# Designing a minibinder for an Actinomycetes acyl-CoA thioester hydrolase

The target is an acyl-CoA thioester hydrolase from Actinomycetes.

Target sequence: MAEEFRTRVGVRGYELDTQGHLNGTVYHQYGEHARWECLRAAGISVDALLATGVGPVTLESTIRYHRELRGGDEVDVSCSFVWGSGKTFRVEQEFRRPDGELIAEISSTGGLMDLAERHLVADPAEHWRALATEPAVLNL

Starting binder: SKMQEIFDKVMAEVKEELKKSDDKREVFEIYLLKLIKEQKKEVENPEDHKEFLDLLYEFKQYEKEYLKKVAKEEEENN

Structure prediction before any mutation:
């Protein structure tokens, strides 16, 4: 089986809530970071993407929490793109401790917005593939 | 087509600049942005858009193979 993309994040003290646990909203920031790192690993230039006149958008996002994270903890955030035949795609992300314990998971629906025409691009996979040197990282 | 003419011109400039520059990745980034900017002006219909993406793909494949070759040569020299 192909290895799923993942990136490691360390929890910082200023990201904690008053109980000393990672703030629930920061999980989404880690998820977004991992999505951008995944695109970068695929060889996609952000400037080039924007120059083509499109930008990625998140249309819907759901997170499930299983365990808390504390300051100084490390977590691996995965990123797996799931392609359909239409203008949207899914991104599935798992947060796991280095020992494999599942901490949280994010399931999102995204698209590519044509910034001038303000509609979703009809075939985002084709657009992503055109800009990637390593499309397999995005399951393309 | 006009986009093919733009592509051919940009690729010739890339190949020349690669001979002179120490920062190969920067060359590819600069000229990719130039290619996109100039070709976008010529996209008027779905067929133009398809050609646009096809030529971007060709640029990125050239970049991939070039950088792969450079990385292999650096490995062999170190």
């Amino acid at each position: 089986m192909a290895e799923e993309f993942r990136t490691r994040v360390g929890v910082r003290g200023y990201e904690l809530d008053t109980q000393g646990h990672l703030n629930g909203t920061v999980y989404h920031q880690y998820g977004e970071h991992a999505r951008w790192e995944c695109l970068r690993a695929a060889g996609i230039s952000v400037d080039a993407l924007l120059a083509t006149g499109v930008g990625p958008v998140t249309l819907e996002s759901t997170i499930r929490y299983h365990r808390e994270l504390r300051g100084g903890d490390e977590v691996d955030v995965s990123c797996s793109f799931v392609w359909g035949s239409g203008k949207t795609f899914r991104v599935e992300q798992e947060f796991r401790r280095p020992d494999g314990e599942l901490i949280a998971e994010i399931s999102s629906t995204g698209g590519l917005m044509d910034l001038a025409e303000r509609h979703l691009v009809a075939d985002p996979a084709e657009h992503w593939r055109a800009l990637a040197t390593e499309p397999a990282v995005l399951n393309l | 087509s006009k986009m093919q003419e733009i592509f051919d011109k940009v690729m010739a400039e890339v190949k020349e600049e690669l001979k002179k520059s120490d920062d190969k990745r920067e060359v590819f980034e600069i000229y990719l942005l130039k290619l996109i900017k100039e070709q976008k002006k010529e996209v008027e219909n779905p067929e133009d858009h398809k050609e646009f993406l096809d030529l971007l793909y060709e640029f990125k494949q050239y970049e991939k193979e070039y950088l792969k070759k450079v990385a292999k040569e650096e490995e062999e020299n170190n």

However plausible they look, all structures and binding effects here are computed, not measured.

## Trial 1: E29->H, E44->G, K60->R

The binder's E29, in helix 2, hydrogen-bonds to target S45, while its loop residue E44 makes no lasting contact. Its K60, in helix 3, hydrogen-bonds to the target's G43 backbone and rests against L131.

With these substitutions, predicted binding comes out far weaker than for the starting design. None of the new residues holds onto the target, and binder L32 and K64 lose their packing too. Removing hydrogen bonds from both helices probably loosens the interface.

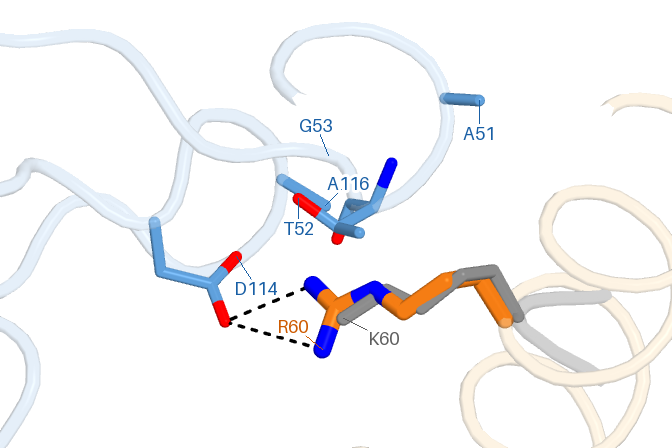
K60->R near target A51, T52 and G53, with the old binder overlaid on the new pose, the old side chain gray, the new one orange and target residues blue. Throughout, dashed lines are the polar contacts of just the one model drawn; only those that persist from model to model count as bonds in the text.

## Trial 2: K50->Y, F52->E, K60->Q

Binder K50 has no stable partner, F52 lies against target T52, and K60 reaches target G43 and L131.

The variant is predicted to be a badly compromised binder, with no reliable placement on the target. Glutamate puts a charge where a nonpolar ring sat, and glutamine has less reach than lysine. Either could be responsible.

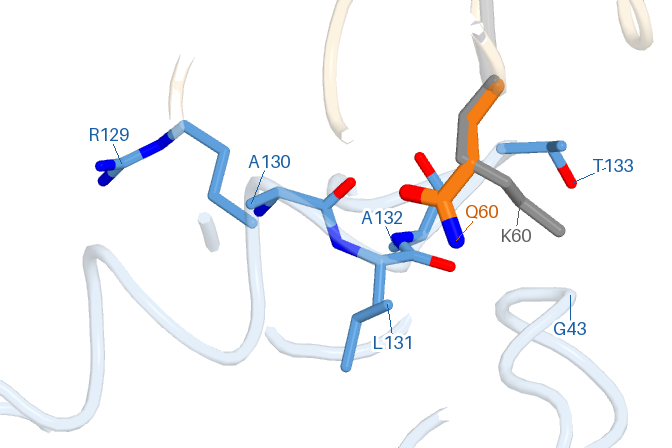
K60->Q near target G43 and L131, with the variant overlaid on the earlier pose.

## Trial 3: I36->V, K40->A, K64->R

Binder I36 nestles against target A48, A51 and T52. Binder K40 and K64 lie along target T52 and T133, respectively, and hydrogen-bond to their backbones.

This set is likely a major setback, and no dependable complex emerges. Valine and alanine both take material away from the target's T52 patch, which may leave it poorly covered, though arginine could also contribute.

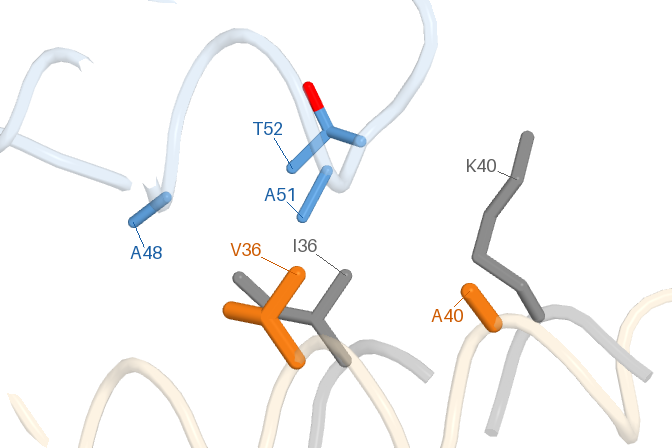
I36->V and K40->A beside target A48, A51 and T52.

## Trial 4: K60->L, K64->R

These binder lysines hydrogen-bond to the backbone of the target's loops, at G43 and T133.

Predicted binding is greatly diminished by the pair, and the binder's position becomes uncertain. Leucine's side chain cannot donate a hydrogen bond. Arginine can, but its broad, flat tip may not fit where lysine's compact amine does.

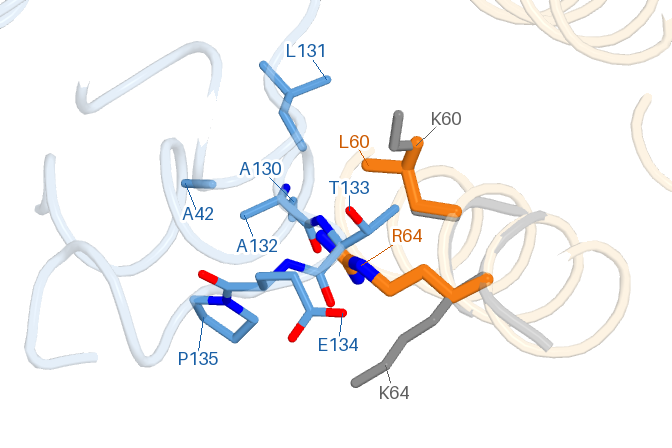
K60->L and K64->R near target L131, T133 and E134, with the variant overlaid on the earlier pose.

## Trial 5: L33->I, H49->Y

Binder L33 sits against target D47 and A48, and binder H49 only grazes target H127.

With both substitutions, modelled binding comes out stronger than for the starting design, making this the current lead. I33 keeps the same partners, while Y49 both presses against target H127 and hydrogen-bonds to it. Binder K50 gains a salt bridge to target E126, although binder D54 now lies near that same negative charge. Tyrosine's longer reach is a plausible explanation, but its effect is not isolated.

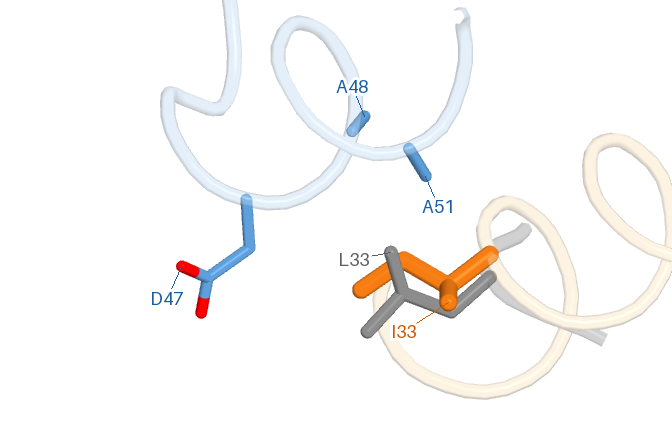
L33->I beside target D47, A48 and A51.

## Trial 6: E29->Q, Y49->H, V70->A

Binder E29 bonds to target S45, Y49 engages target H127, and V70 has no regular target contact.

The variant behaves in the model as a much poorer binder than the current lead. The pose shifts, leaving Q29 just brushing target V121, and neither H49 nor binder L53 stays on target H127. This fits the idea that tyrosine helps hold helix 3 in place.

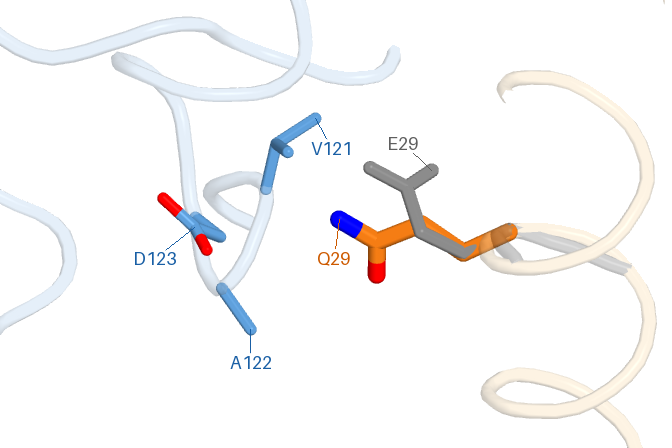
E29->Q near target V121, A122 and D123, with the old binder overlaid on the new pose.

## Trial 7: F52->L, E63->T

Binder F52 meets target T52, while binder E63 now only skims target T133.

The pair is likely a large step backward, yielding no trustworthy pose. Leucine is smaller than phenylalanine, and β-branched threonine suits a helix less well than glutamate, but such modest contacts hardly explain so large a loss.

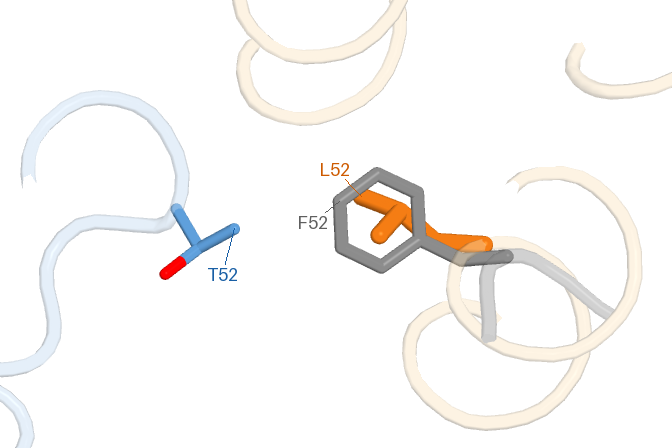
F52->L beside target T52.

## Trial 8: L53->I, Y57->I

Binder L53 lies across target E126, H127 and A130, and binder Y57 also leans on A130.

Computed binding is sharply reduced. Both isoleucines keep those partners, and new contacts appear, including a hydrogen bond from binder K60 to target T133. However, binder K50 loses its salt bridge and K64 its backbone hydrogen bond. Side chains that branch close to the backbone may seat helix 3 differently.

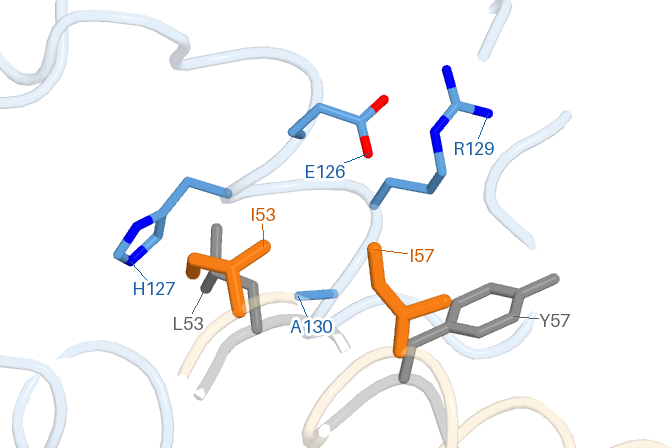
L53->I and Y57->I beside target E126, H127, R129 and A130.

## Trial 9: F52->L, Y57->D

The binder's aromatic F52 and Y57 rest on target T52 and A130, respectively.

With these substitutions, predicted binding comes out about equal to that of the current lead, which is kept. L52 leaves the target and D57 only brushes R129 and A130, but binder L56 and E63 settle onto target A130 and T133, perhaps compensating. Neither ring appears indispensable, so trial 7's loss may stem from E63->T or from that particular combination.

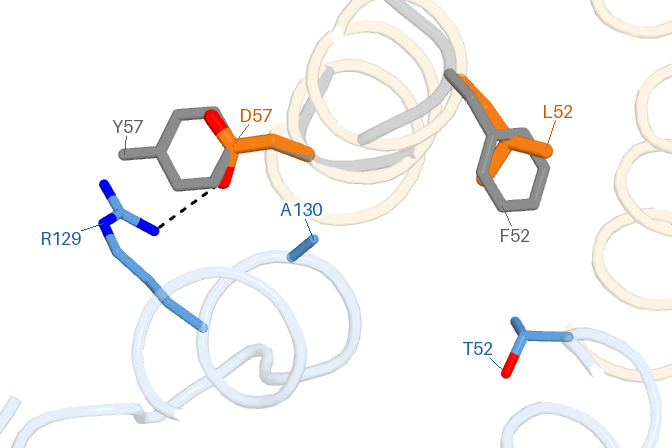
Y57->D and F52->L near target T52, R129 and A130.

## Trial 10: F52->Q, L56->A

Binder F52 contacts target T52, and binder L56 sits just within reach of target T52, A130 and L131.

The variant is predicted to be a severely weakened binder and finds no convincing pose. Making one position polar while shrinking its neighbor probably strips too much nonpolar surface from helix 3.

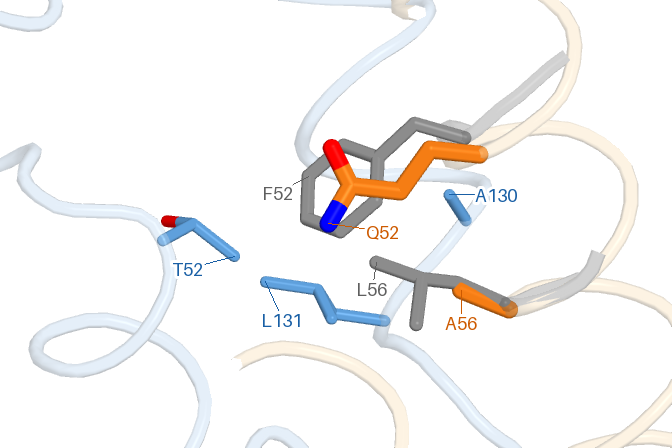
L56->A and F52->Q near target T52, A130 and L131.

## Trial 11: I30->T, L56->I

Binder I30 makes no persistent target contact, and L56 only lightly meets target T52, A130 and L131.

The pair is likely an improvement and becomes the current lead. I56 fits against target A130 and L131, binder K37 reaches target A51, and binder D54 no longer crowds target E126. T30 stays out of contact, so isoleucine's fit on this nonpolar patch is the more direct explanation, though T30 could act through the fold.

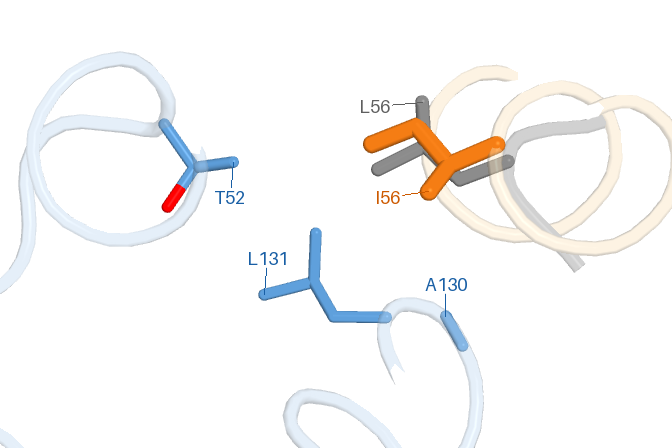
L56->I beside target T52, A130 and L131.

## Trial 12: L53->D, K64->D

Binder L53 covers target E126, H127 and A130. Binder K64 holds target T133 and, in the current lead, forms a salt bridge with E134.

Predicted binding is heavily diminished, with no credible placement. Each aspartate replaces a residue that contacted a target glutamate, so charge repulsion probably compounds the loss of packing.

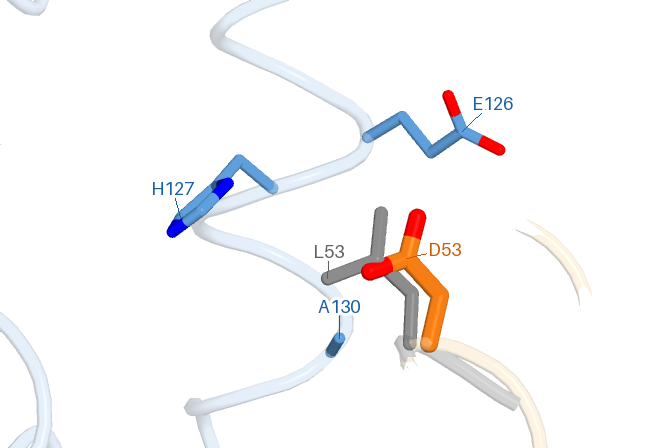
L53->D near target E126, H127 and A130, with the variant overlaid on the earlier pose.

## Trial 13: I36->M, E63->F, K64->H

Binder I36 sits on target A48, A51 and T52, E63 grazes target T133, and K64 engages both T133 and E134.

With this set, computed binding comes out far weaker than for the current lead, and the pose is unresolved. Flexible methionine may fit less snugly than isoleucine, phenylalanine adds bulk by the target's loop, and histidine lacks lysine's reach and dependable charge. Their effects cannot be separated.

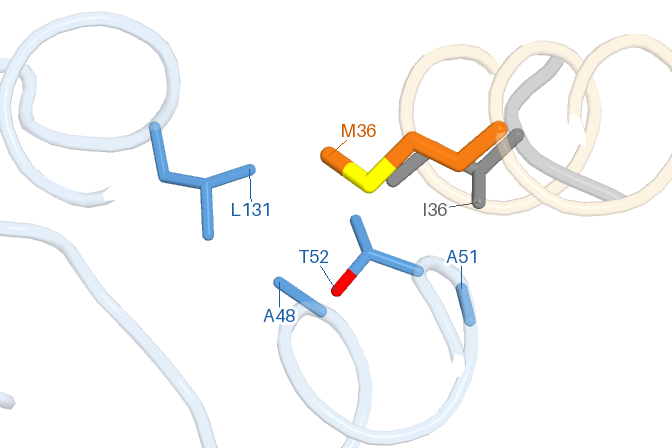
I36->M beside target A48, A51, T52 and L131.

## Trial 14: L32->F, K64->N

Binder L32 contacts target A48, while K64 holds target T133 and E134.

The variant is modelled as a greatly compromised binder. F32 keeps A48 and also reaches target L131, but N64 only skims its partners. Binder I56 loses L131, K40 its packing on target T52, and K60 its bond to target G43. The larger ring may displace its neighbors, and asparagine is probably too short to replace lysine.

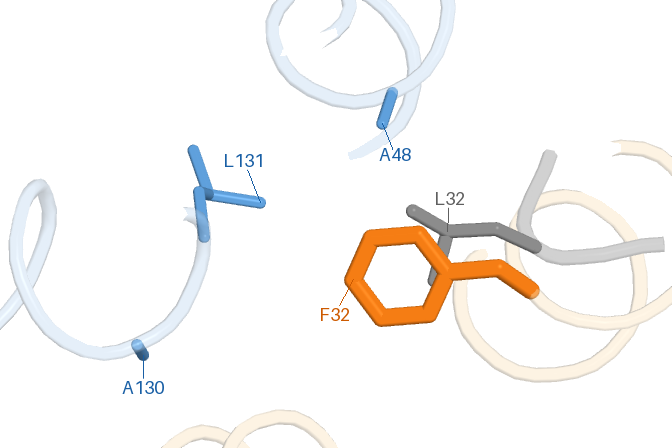
L32->F beside target A48, A130 and L131.

## Trial 15: E42->Y, P46->K, E75->A

Binder E42 lies in helix 2, and P46 and E75 in helix 3. None has a lasting target contact.

These substitutions are likely an improvement, and all are carried into the current lead. The new residues also stay clear of the target, so contacts do not explain the gain. A steadier fold or a less negative overall charge might contribute.

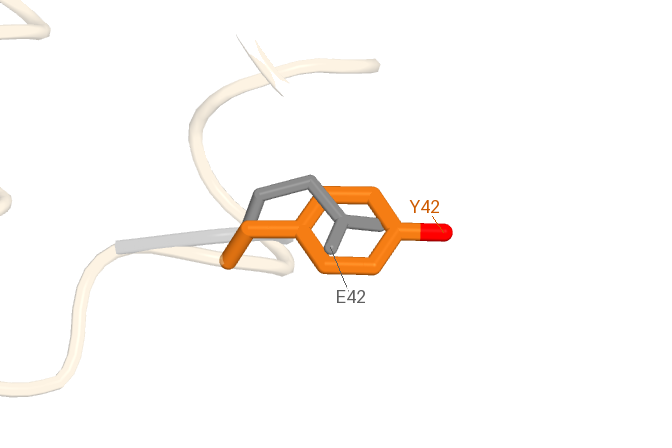
E42->Y, with no target residue close enough to be drawn.

## Trial 16: K40->R, K64->M

Binder K40 rests against target T52, and K64 lies on target T133 and bonds to its backbone.

Predicted binding is diminished by the pair. R40 trades the T52 contact for a hydrogen bond to the target's A51 backbone, while M64 hardly meets T133. Methionine has roughly lysine's shape but no amine, suggesting that length alone is not enough here.

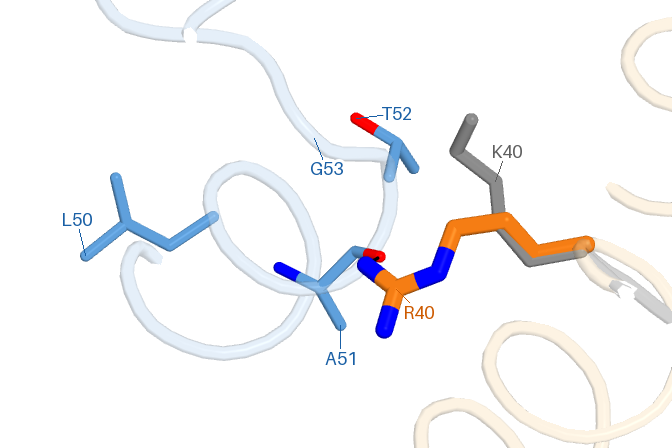
K40->R beside target A51, T52 and G53.

## Trial 17: I33->R, Y57->D

Binder I33 contacts target D47 and A48, and Y57 leans on target A130.

With these substitutions, predicted binding comes out far weaker than for the current lead. D57 keeps A130, but R33 loses A48 and lies against D47 without forming a salt bridge. Binder E29 also loses its packing on target S45. Since Y57->D was tolerated in trial 9, arginine is the likelier cause: an opposite charge nearby apparently cannot replace a good nonpolar fit.

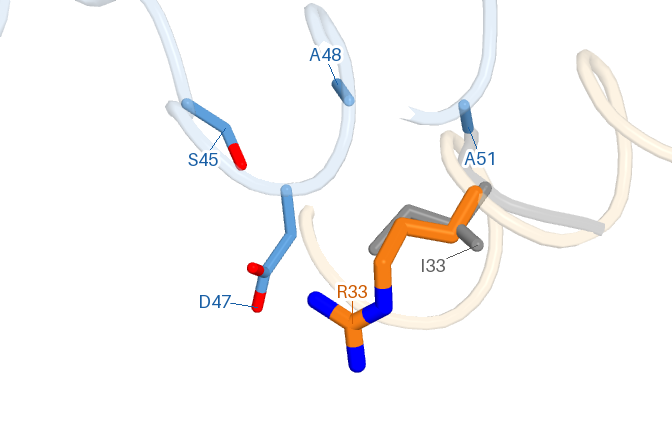
I33->R beside target S45, D47 and A48.

## Trial 18: E29->Q, Y57->N

Binder E29 touches and hydrogen-bonds to target S45, close to the like-charged D47. Binder Y57 rests on target A130.

The variant is predicted to bind about as well as the current lead, which stays. Q29 keeps the hydrogen bond without the charge, and N57 still contacts A130. This tolerance for glutamine makes Y49->H the stronger suspect in trial 6.

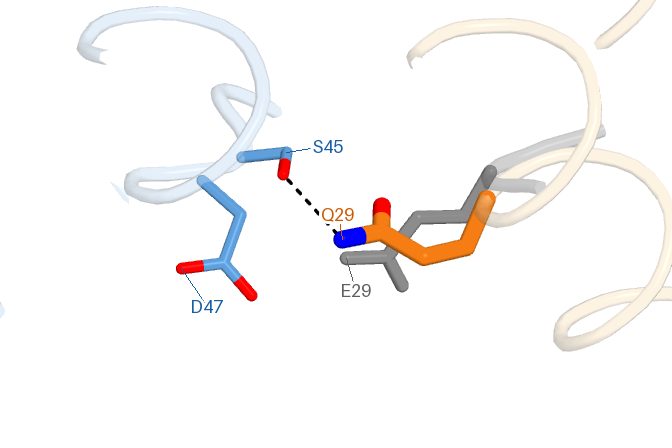
E29->Q beside target S45 and D47.

## The final design

The best design comes from trial 15 and carries I30->T, L33->I, E42->Y, P46->K, H49->Y, L56->I and E75->A. It has a confidently modelled interface and is predicted to bind far better than the start.

Final binder: SKMQEIFDKVMAEVKEELKKSDDKREVFETYLIKLIKEQKKYVENKEDYKEFLDLIYEFKQYEKEYLKKVAKEEAENN

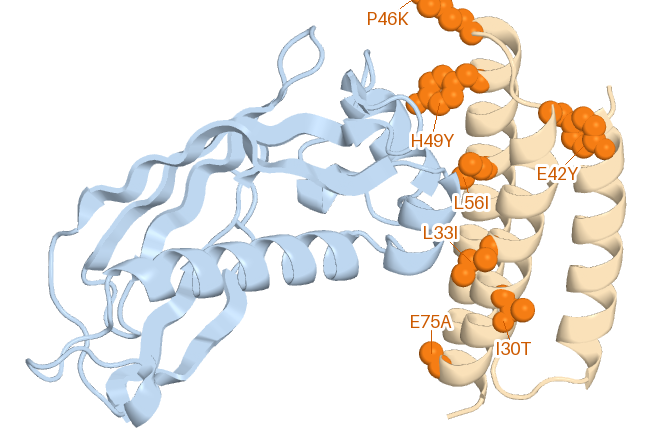
The final complex, with the target pale blue, the binder pale orange and side chains that differ from the start as orange spheres.

## What this target wants

The predictions favor aliphatic side chains against the target's alanine-bearing helices. On binder helix 2, L32, I33 and I36 cover the patch from target D47 to T52, flanked by K37 and K40. On helix 3, L53 and I56 cover the patch from target E126 to L131, and Y49 adds packing and a hydrogen bond at H127.

They also favor lysine at binder positions 60 and 64, where it reaches the backbone of target G43 and T133. Every variant replacing either lysine fares worse, though always alongside other substitutions. Binder position 29 appears to accept glutamate or glutamine as a partner for target S45, position 57 tolerates small polar residues, and position 52 can take leucine in at least one setting.

Changes the models argue for avoiding, again on the evidence of combined substitutions, include extra bulk at binder position 32, arginine at 33, acids at 53 and 64, smaller side chains at 36, 40 and 56, and polar ones at 52.